Client: The surface this nanobody covers is a largely helical patch, rich in aromatic side chains and edged by acidic loops, on a tetratricopeptide repeat protein from the Burkholderia cepacia complex.

The target sequence is: MIVGSCACQKSLDYFDKALKLNPDQPFVYFNRARAYETLGDINASIADLERCLTYDPDDALSAKIKERVAQLRARL

The starting binder is: EVQLQESGGGLVQAGGSLRLSCAASGRTSFIYAIGWFRQAPGKEREFVAEINLLEGSTYYADSVKGRFTISRDNAKNTVYLQMNSLKPEDTAVYYCAAKLIKDEDYAYWGQGTQVTVSS

Folding the sequences together gives this model.
């Protein structure tokens, strides 16, 4: 019943600890956004994806992230 | 985008060793993990090893445990596969691959490097 949510919450704790040690890790924000989405925290997911855009991803990755943000905003 | 280039393949006798390198370039700061796969002629591609780039956890296929070691050099964006005690059944094209999301498939693939182990 809660196994997926528990595993997702443990991932969030791990990502948070990593970002406290070094906040300039785009792959951590990218993965944390997925975890927030799985847990249903849509606003937190969007915030992490928008943070990824500040790290100048290439054109293809930027377009993918922006599309995902738009999809998530539609769920609010 | 991410580009991956393998190197270090070649011909080696059984019992010997090789070290493969996977050099990542482009937007490498988005990479969560790098792994190695191999494909022998007439067979499906199989997982060999993975290292995640957050805490450095490693994972190995049962067939290579104790013989292969995956490692990284973050300063150079390079991941290595040290292959010891090689057997003829290790003969394959070895590919490195990168994933951006922990629970997704590998998104970027190298061109492959041939490893041939003679008896």
């Amino acid at each position: 019943m809660i196994v997926g949510s528990c595993a997702c919450q443990k991932s969030l704790d791990y990502f948070d600890k990593a970002l406290k040690l070094n906040p300039d890790q785009p792959f951590v924000y990218f993965n944390r956004a997925r975890a927030y989405e799985t847990l249903g925290d849509i606003n937190a997911s969007i915030a992490d994806l928008e943070r990824c855009l500040t790290y100048d991803p290439d054109d293809a990755l930027s377009a993918k992230i922006k599309e995902r943000v738009a999809q998530l905003r539609a769920r609010l | 985008e991410v580009q991956l280039q393998e190197s270090g393949g070649g011909l080696v006798q059984a019992g010997g060793s090789l070290r493969l390198s996977c050099a990542a370039s482009g937007r490498t700061s988005f990479i969560y993990a790098i792994g190695w796969f191999r494909q022998a002629p007439g067979k499906e591609r199989e997982f060999v090893a993975e290292i995640n780039l957050l805490e450095g956890s490693t994972y190995y296929a049962d067939s290579v445990k104790g013989r292969f070691t995956i490692s990284r050099d973050n300063a150079k964006n390079t991941v290595y596969l040290q292959m010891n005690s090689l057997k003829p059944e290790d003969t394959a094209v070895y590919y490195c691959a990168a994933k951006l999301i922990k629970d997704e498939d590998y998104a970027y693939w190298g061109q492959g490097t041939q490893v041939t182990v003679s008896s």

Consultant: The structures are computed rather than measured, as is every verdict on whether binding rises, falls or holds. Numbering runs sequentially along each chain, not by an antibody scheme.

Client: In the binder's CDR2, Leu54 rests against target Tyr14, Phe15 and Phe27. Does L54M leave binding unchanged?

Consultant: No, predicted binding drops sharply, and the variant has no reliable placement on the target. This aromatic cluster may prefer branched leucine to a more flexible chain.

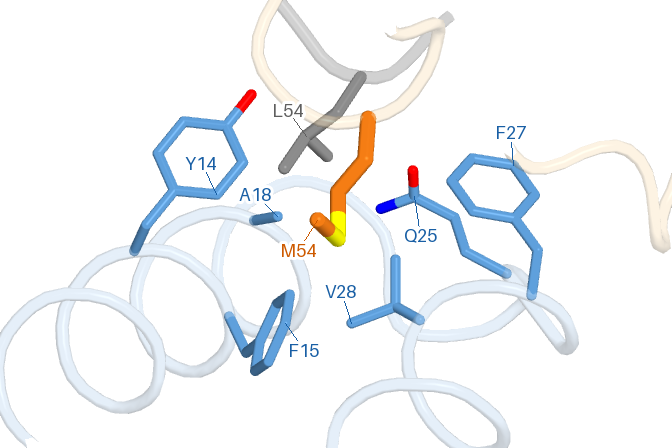
L54M beside target Tyr14, Phe15 and Phe27, with the old side chain gray, the new one orange and target residues blue. In every panel, a dashed line is a polar contact in that particular model; the text goes by what most predictions agree on, which may be fewer bonds.

Client: Binder Ser29, in CDR1, touches target Pro26 and shares a backbone hydrogen bond with Phe27. What is the expected effect of S29R?

Consultant: It is expected to enhance binding and joins the running best. Arg29 keeps those contacts, lies against target Tyr55, and forms a salt bridge with Asp24 and a hydrogen bond to its backbone. Reaching that acidic loop probably explains the gain.

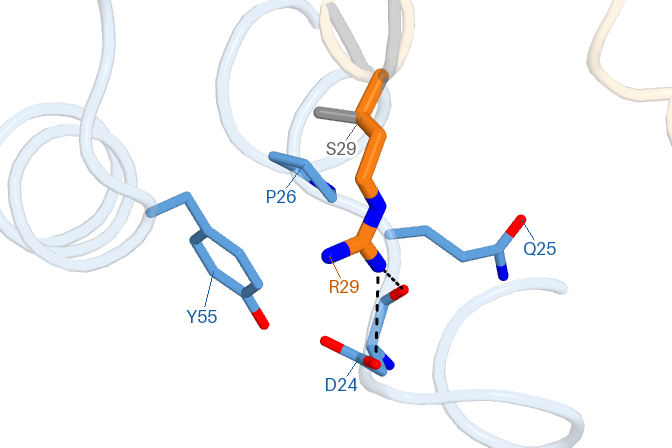
S29R with target Asp24, Pro26 and Tyr55.

Client: Binder Ile101, in CDR3, contacts target Phe30, Asn31 and Arg34. Does I101L strengthen binding?

Consultant: Yes, predicted binding strengthens, and the replacement is kept. Leucine touches the same residues, while binder Asp103 gains packing and a salt bridge with target Arg34. Moving the side chain's branch point may let the loop settle better.

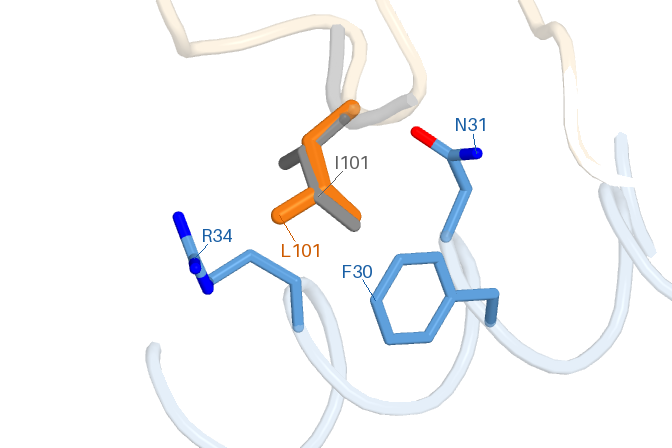
I101L with target Phe30, Asn31 and Arg34.

Client: Binder Tyr32, in CDR1, lies against target Phe27 and Asn31. Claim: Y32S binds better than the running best. Agree or disagree?

Consultant: Disagree; it is predicted to bind far worse, with no dependable bound arrangement. Serine retains a hydroxyl but probably cannot fill the space the ring leaves.

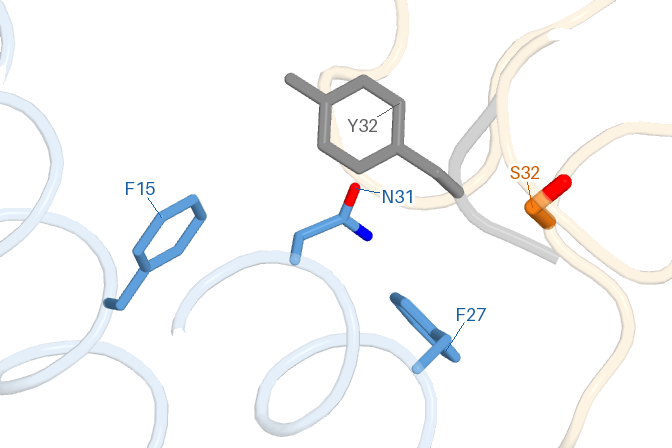
Y32S with target Phe15, Phe27 and Asn31.

Client: Binder Arg29 engages target Asp24, Pro26, Phe27 and Tyr55. Tell me if R29K compromises binding.

Consultant: Yes, modelled binding suffers badly. Lysine keeps the salt bridge but loses Tyr55 and the hydrogen bond to Asp24's backbone. Binder Phe30 and Leu101 lose contact with target Phe30 and Arg34, respectively, although binder Glu55 gains target Tyr14. Arginine's broad, hydrogen-bonding tip seems to matter beyond its charge.

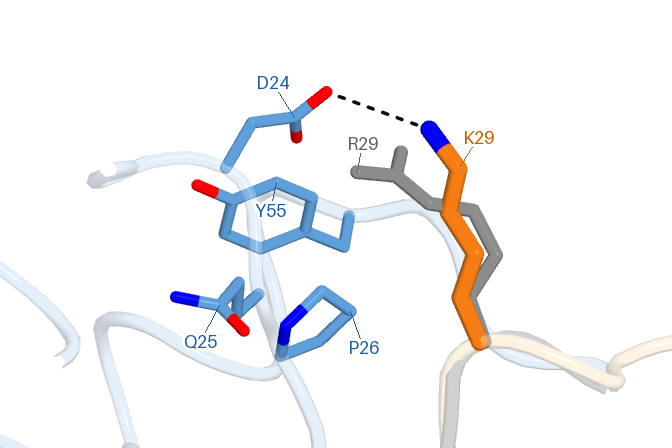
R29K with target Asp24, Pro26 and Tyr55.

Client: Back at binder Leu54, against target Tyr14, Phe15 and Phe27, does L54G leave binding unchanged?

Consultant: No, computed binding goes down. Glycine only grazes Tyr14 and Phe27. Binder Glu55 picks up contact with Tyr14, apparently too little to replace leucine's hydrophobic bulk.

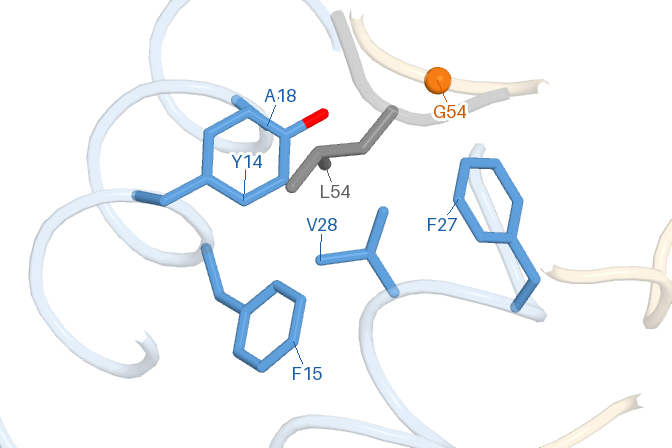
L54G with target Tyr14, Phe15 and Phe27.

Client: Binder Leu101 meets target Phe30, Asn31 and Arg34. In short, what should I expect from L101V?

Consultant: It is expected to diminish binding. Valine loses Asn31, and binder Asp103 loses its packing and salt bridge with Arg34. Like isoleucine, valine branches next to the backbone, which may suit this loop less well.

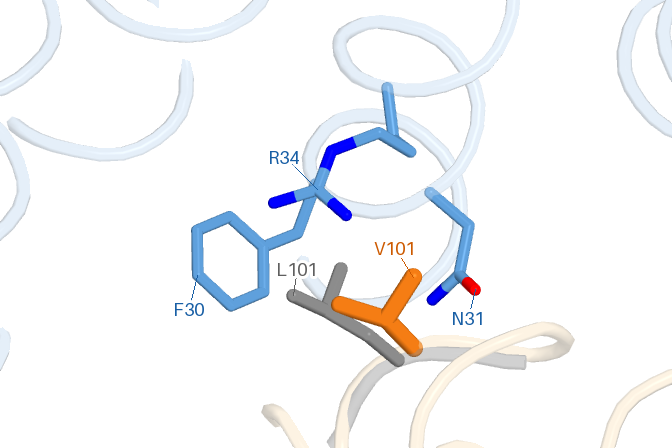
L101V with target Phe30, Asn31 and Arg34.

Client: Binder Asp103, in CDR3, sits against target Arg34 in a salt bridge. Does D103E strengthen binding?

Consultant: No, predicted binding gets much weaker in this trial. Glutamate hardly reaches Arg34, while binder Arg27 gains packing against target Asp56. The longer chain may misplace the charge, though that alone need not explain so large a drop.

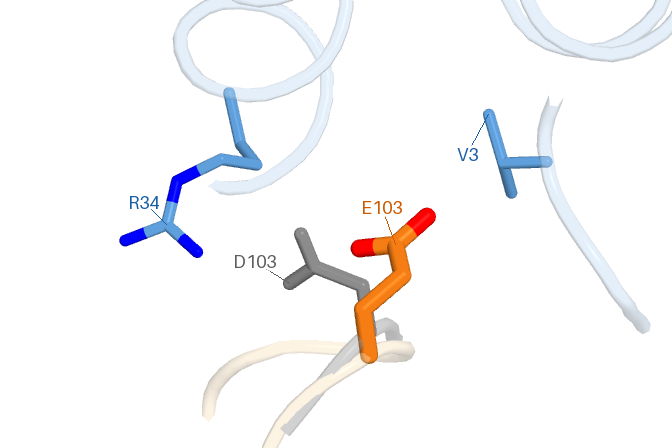
D103E with target Val3 and Arg34.

Client: Binder Leu100, in CDR3, contacts target Phe30 and Leu61, and its backbone hydrogen-bonds to Asn31. Claim: L100S beats the running best. Do you agree?

Consultant: I disagree; modelled binding is far worse, and no trustworthy complex emerges. A small polar side chain probably leaves that hydrophobic patch uncovered.

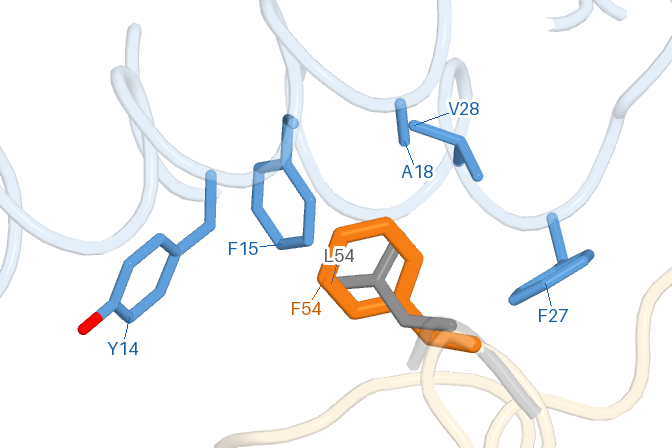
L54F is a separate replacement, drawn here with target Tyr14, Phe15, Ala18, Phe27 and Val28.

Client: What of L54F, at the binder leucine that touches target Tyr14, Phe15 and Phe27? Tell me if it compromises binding.

Consultant: Yes, predicted binding is far worse. Phenylalanine keeps those partners and adds target Ala18 and Val28, so the contacts do not explain the loss. The rigid ring may fit awkwardly. Neither L54F nor L100S is carried forward.

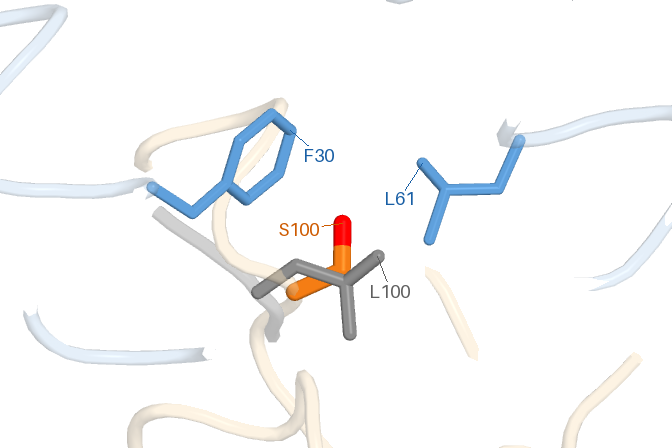
L100S, laid onto the earlier design's pose, with target Phe30 and Leu61.

Client: Binder Arg27, in CDR1, hydrogen-bonds to the backbone of target Asp56 and rests on Pro57 and Asp58. Does R27H leave binding unchanged?

Consultant: No, predicted binding goes up, making this the running best. Histidine keeps the packing and bonds to the backbone of Asp58 instead. A compact ring may fit this loop better than a long, charged chain.

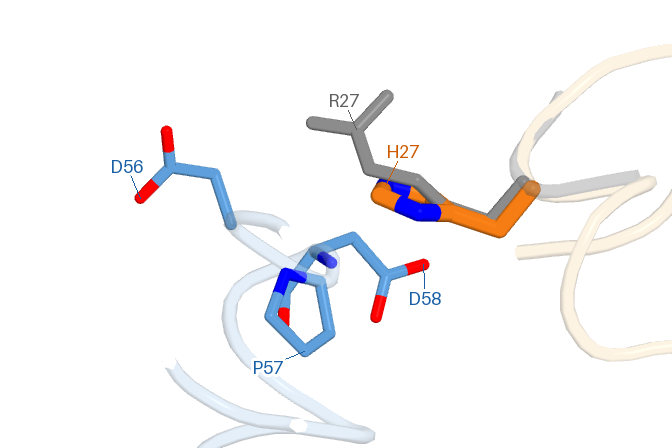
R27H with target Asp56, Pro57 and Asp58.

Client: Binder Leu100 still covers target Phe30 and Leu61 and bonds to Asn31 through its backbone. What is the expected effect of L100H?

Consultant: It is expected to diminish binding greatly, and the binder's position becomes uncertain. As with serine, a polar side chain seems a poor match for these nonpolar partners.

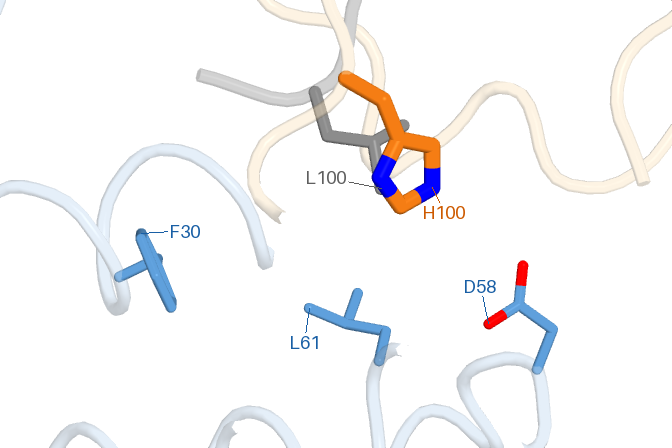
L100H with target Phe30, Asp58 and Leu61.

Client: With binder Leu101 against target Phe30, Asn31 and Arg34, does L101R strengthen binding?

Consultant: No, computed binding gets weaker. Arginine touches the same residues, so the contacts offer no explanation. A positive charge beside Arg34 may be unfavorable.

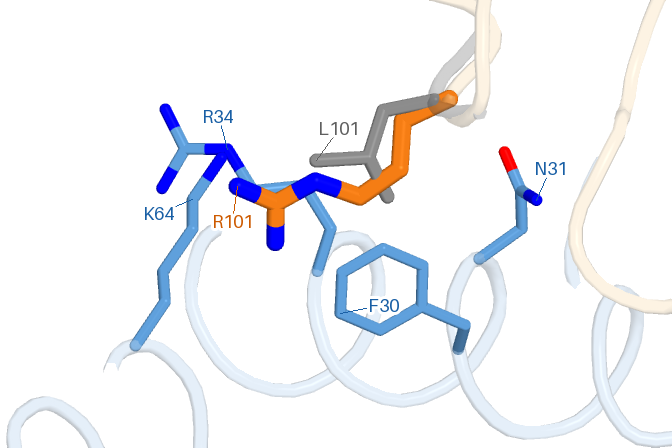
L101R with target Phe30, Asn31, Arg34 and Lys64.

Client: The running best now carries His27, and its Asp103 still packs and pairs with target Arg34. Claim: D103E improves this design. Agree or disagree?

Consultant: Disagree; predicted binding is about equal, and Asp103 stays. Glu103 again only brushes Arg34, but binder Glu104 gains packing there, which may compensate. The cost of this replacement seems to depend on the surrounding design.

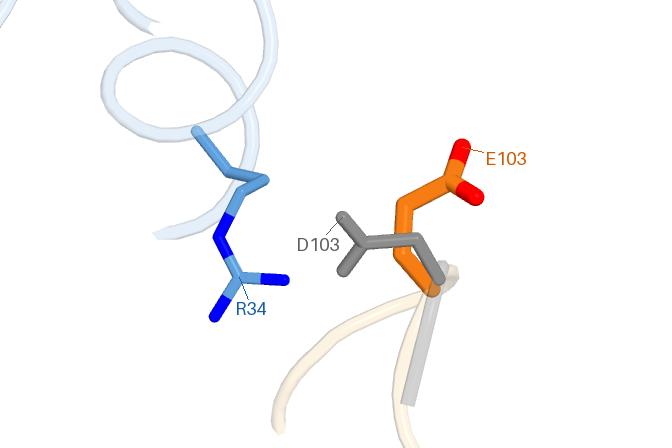
D103E with target Arg34.

Client: The binder's Phe30, in CDR1, nestles among target Pro26, Phe30, Cys52, Tyr55, Pro57 and Leu61. Tell me if F30G compromises binding.

Consultant: Yes, severely in the prediction, which gives no convincing bound structure. Removing the ring presumably empties a hydrophobic pocket that anchors the binder.

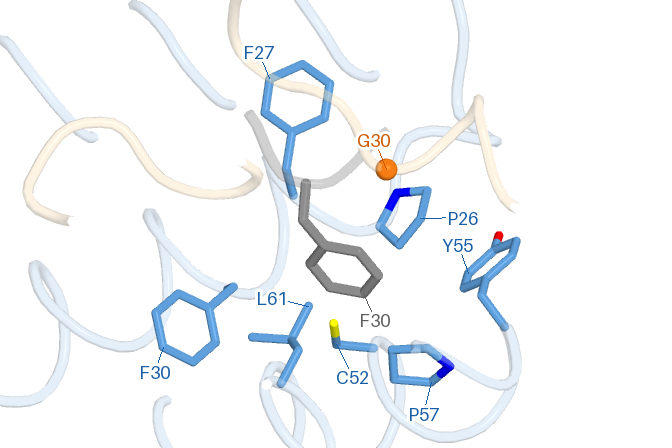
F30G with target Pro26, Phe30, Cys52, Tyr55, Pro57 and Leu61.

Client: Binder Arg29 bridges to target Asp24 and also meets Pro26, Phe27 and Tyr55. Does R29Y leave binding unchanged?

Consultant: No, modelled binding falls steeply, and the variant cannot be placed reliably. Tyrosine offers bulk but no positive charge for Asp24, which is probably part of the cause.

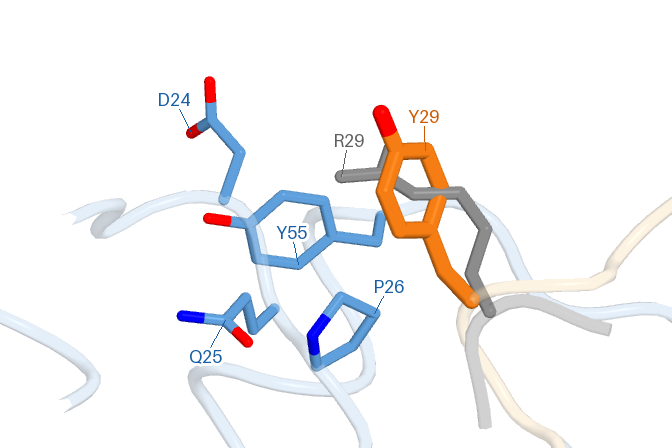
R29Y with target Asp24, Pro26 and Tyr55.

Client: Binder Tyr32 still contacts target Phe27 and Asn31. Briefly, what is expected of Y32R?

Consultant: It is expected to weaken binding greatly, leaving no clear binding geometry. Since neither small serine nor long arginine substitutes, the aromatic ring against Phe27 is probably what counts.

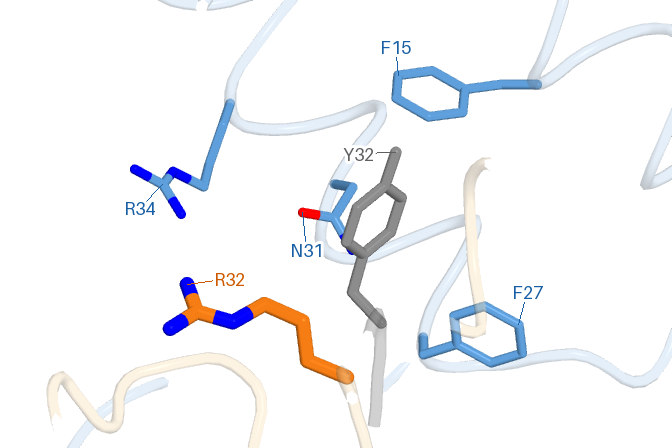
Y32R with target Phe15, Phe27, Asn31 and Arg34.

Client: Binder Glu55, in CDR2, now leans on target Tyr14. Does E55G strengthen binding?

Consultant: No, predicted binding stays about the same, and Glu55 is retained. Glycine makes no consistent contact, suggesting that this touch on Tyr14 contributes little.

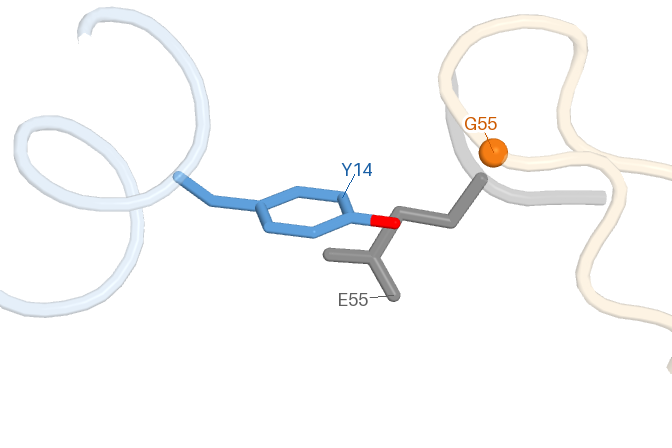
E55G with target Tyr14.

Client: Which design is best overall?

Consultant: The one carrying R27H+S29R+I101L. It is predicted to bind far better than the start, with a confidently modelled interface.

Its sequence is: EVQLQESGGGLVQAGGSLRLSCAASGHTRFIYAIGWFRQAPGKEREFVAEINLLEGSTYYADSVKGRFTISRDNAKNTVYLQMNSLKPEDTAVYYCAAKLLKDEDYAYWGQGTQVTVSS

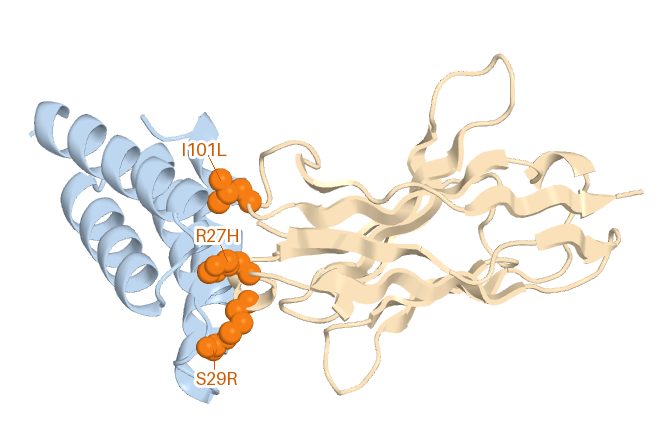
The whole final complex, with the target pale blue, the binder pale orange and the side chains changed by R27H+S29R+I101L as orange spheres.

Client: What does this target want from a binder?

Consultant: The predictions favor a closely fitted hydrophobic core. Binder Phe30 fills the pocket around target Tyr55 and Pro57, and binder Tyr32 lays its ring against target Phe27. Binder Leu54 meets the cluster of target Tyr14, Phe15 and Phe27, while binder Leu100 covers target Phe30 and Leu61. At binder position 101, leucine is favored over isoleucine, valine and arginine.

Around that core, they favor well-placed polar groups: binder Arg29 for target Asp24, His27 for the backbone of target Asp58, and the acidic Asp103 and Glu104 facing target Arg34. Aspartate is the safer choice at 103, since glutamate is neutral in one setting and very costly in another. The side chain of binder Glu55 appears dispensable.

The predictions argue against shrinking the core residues, making them polar, or assuming that similar chemistry is enough. Lysine at binder position 29, and methionine or phenylalanine at 54, all keep the general character of the residue they replace, yet each sharply lowers predicted binding.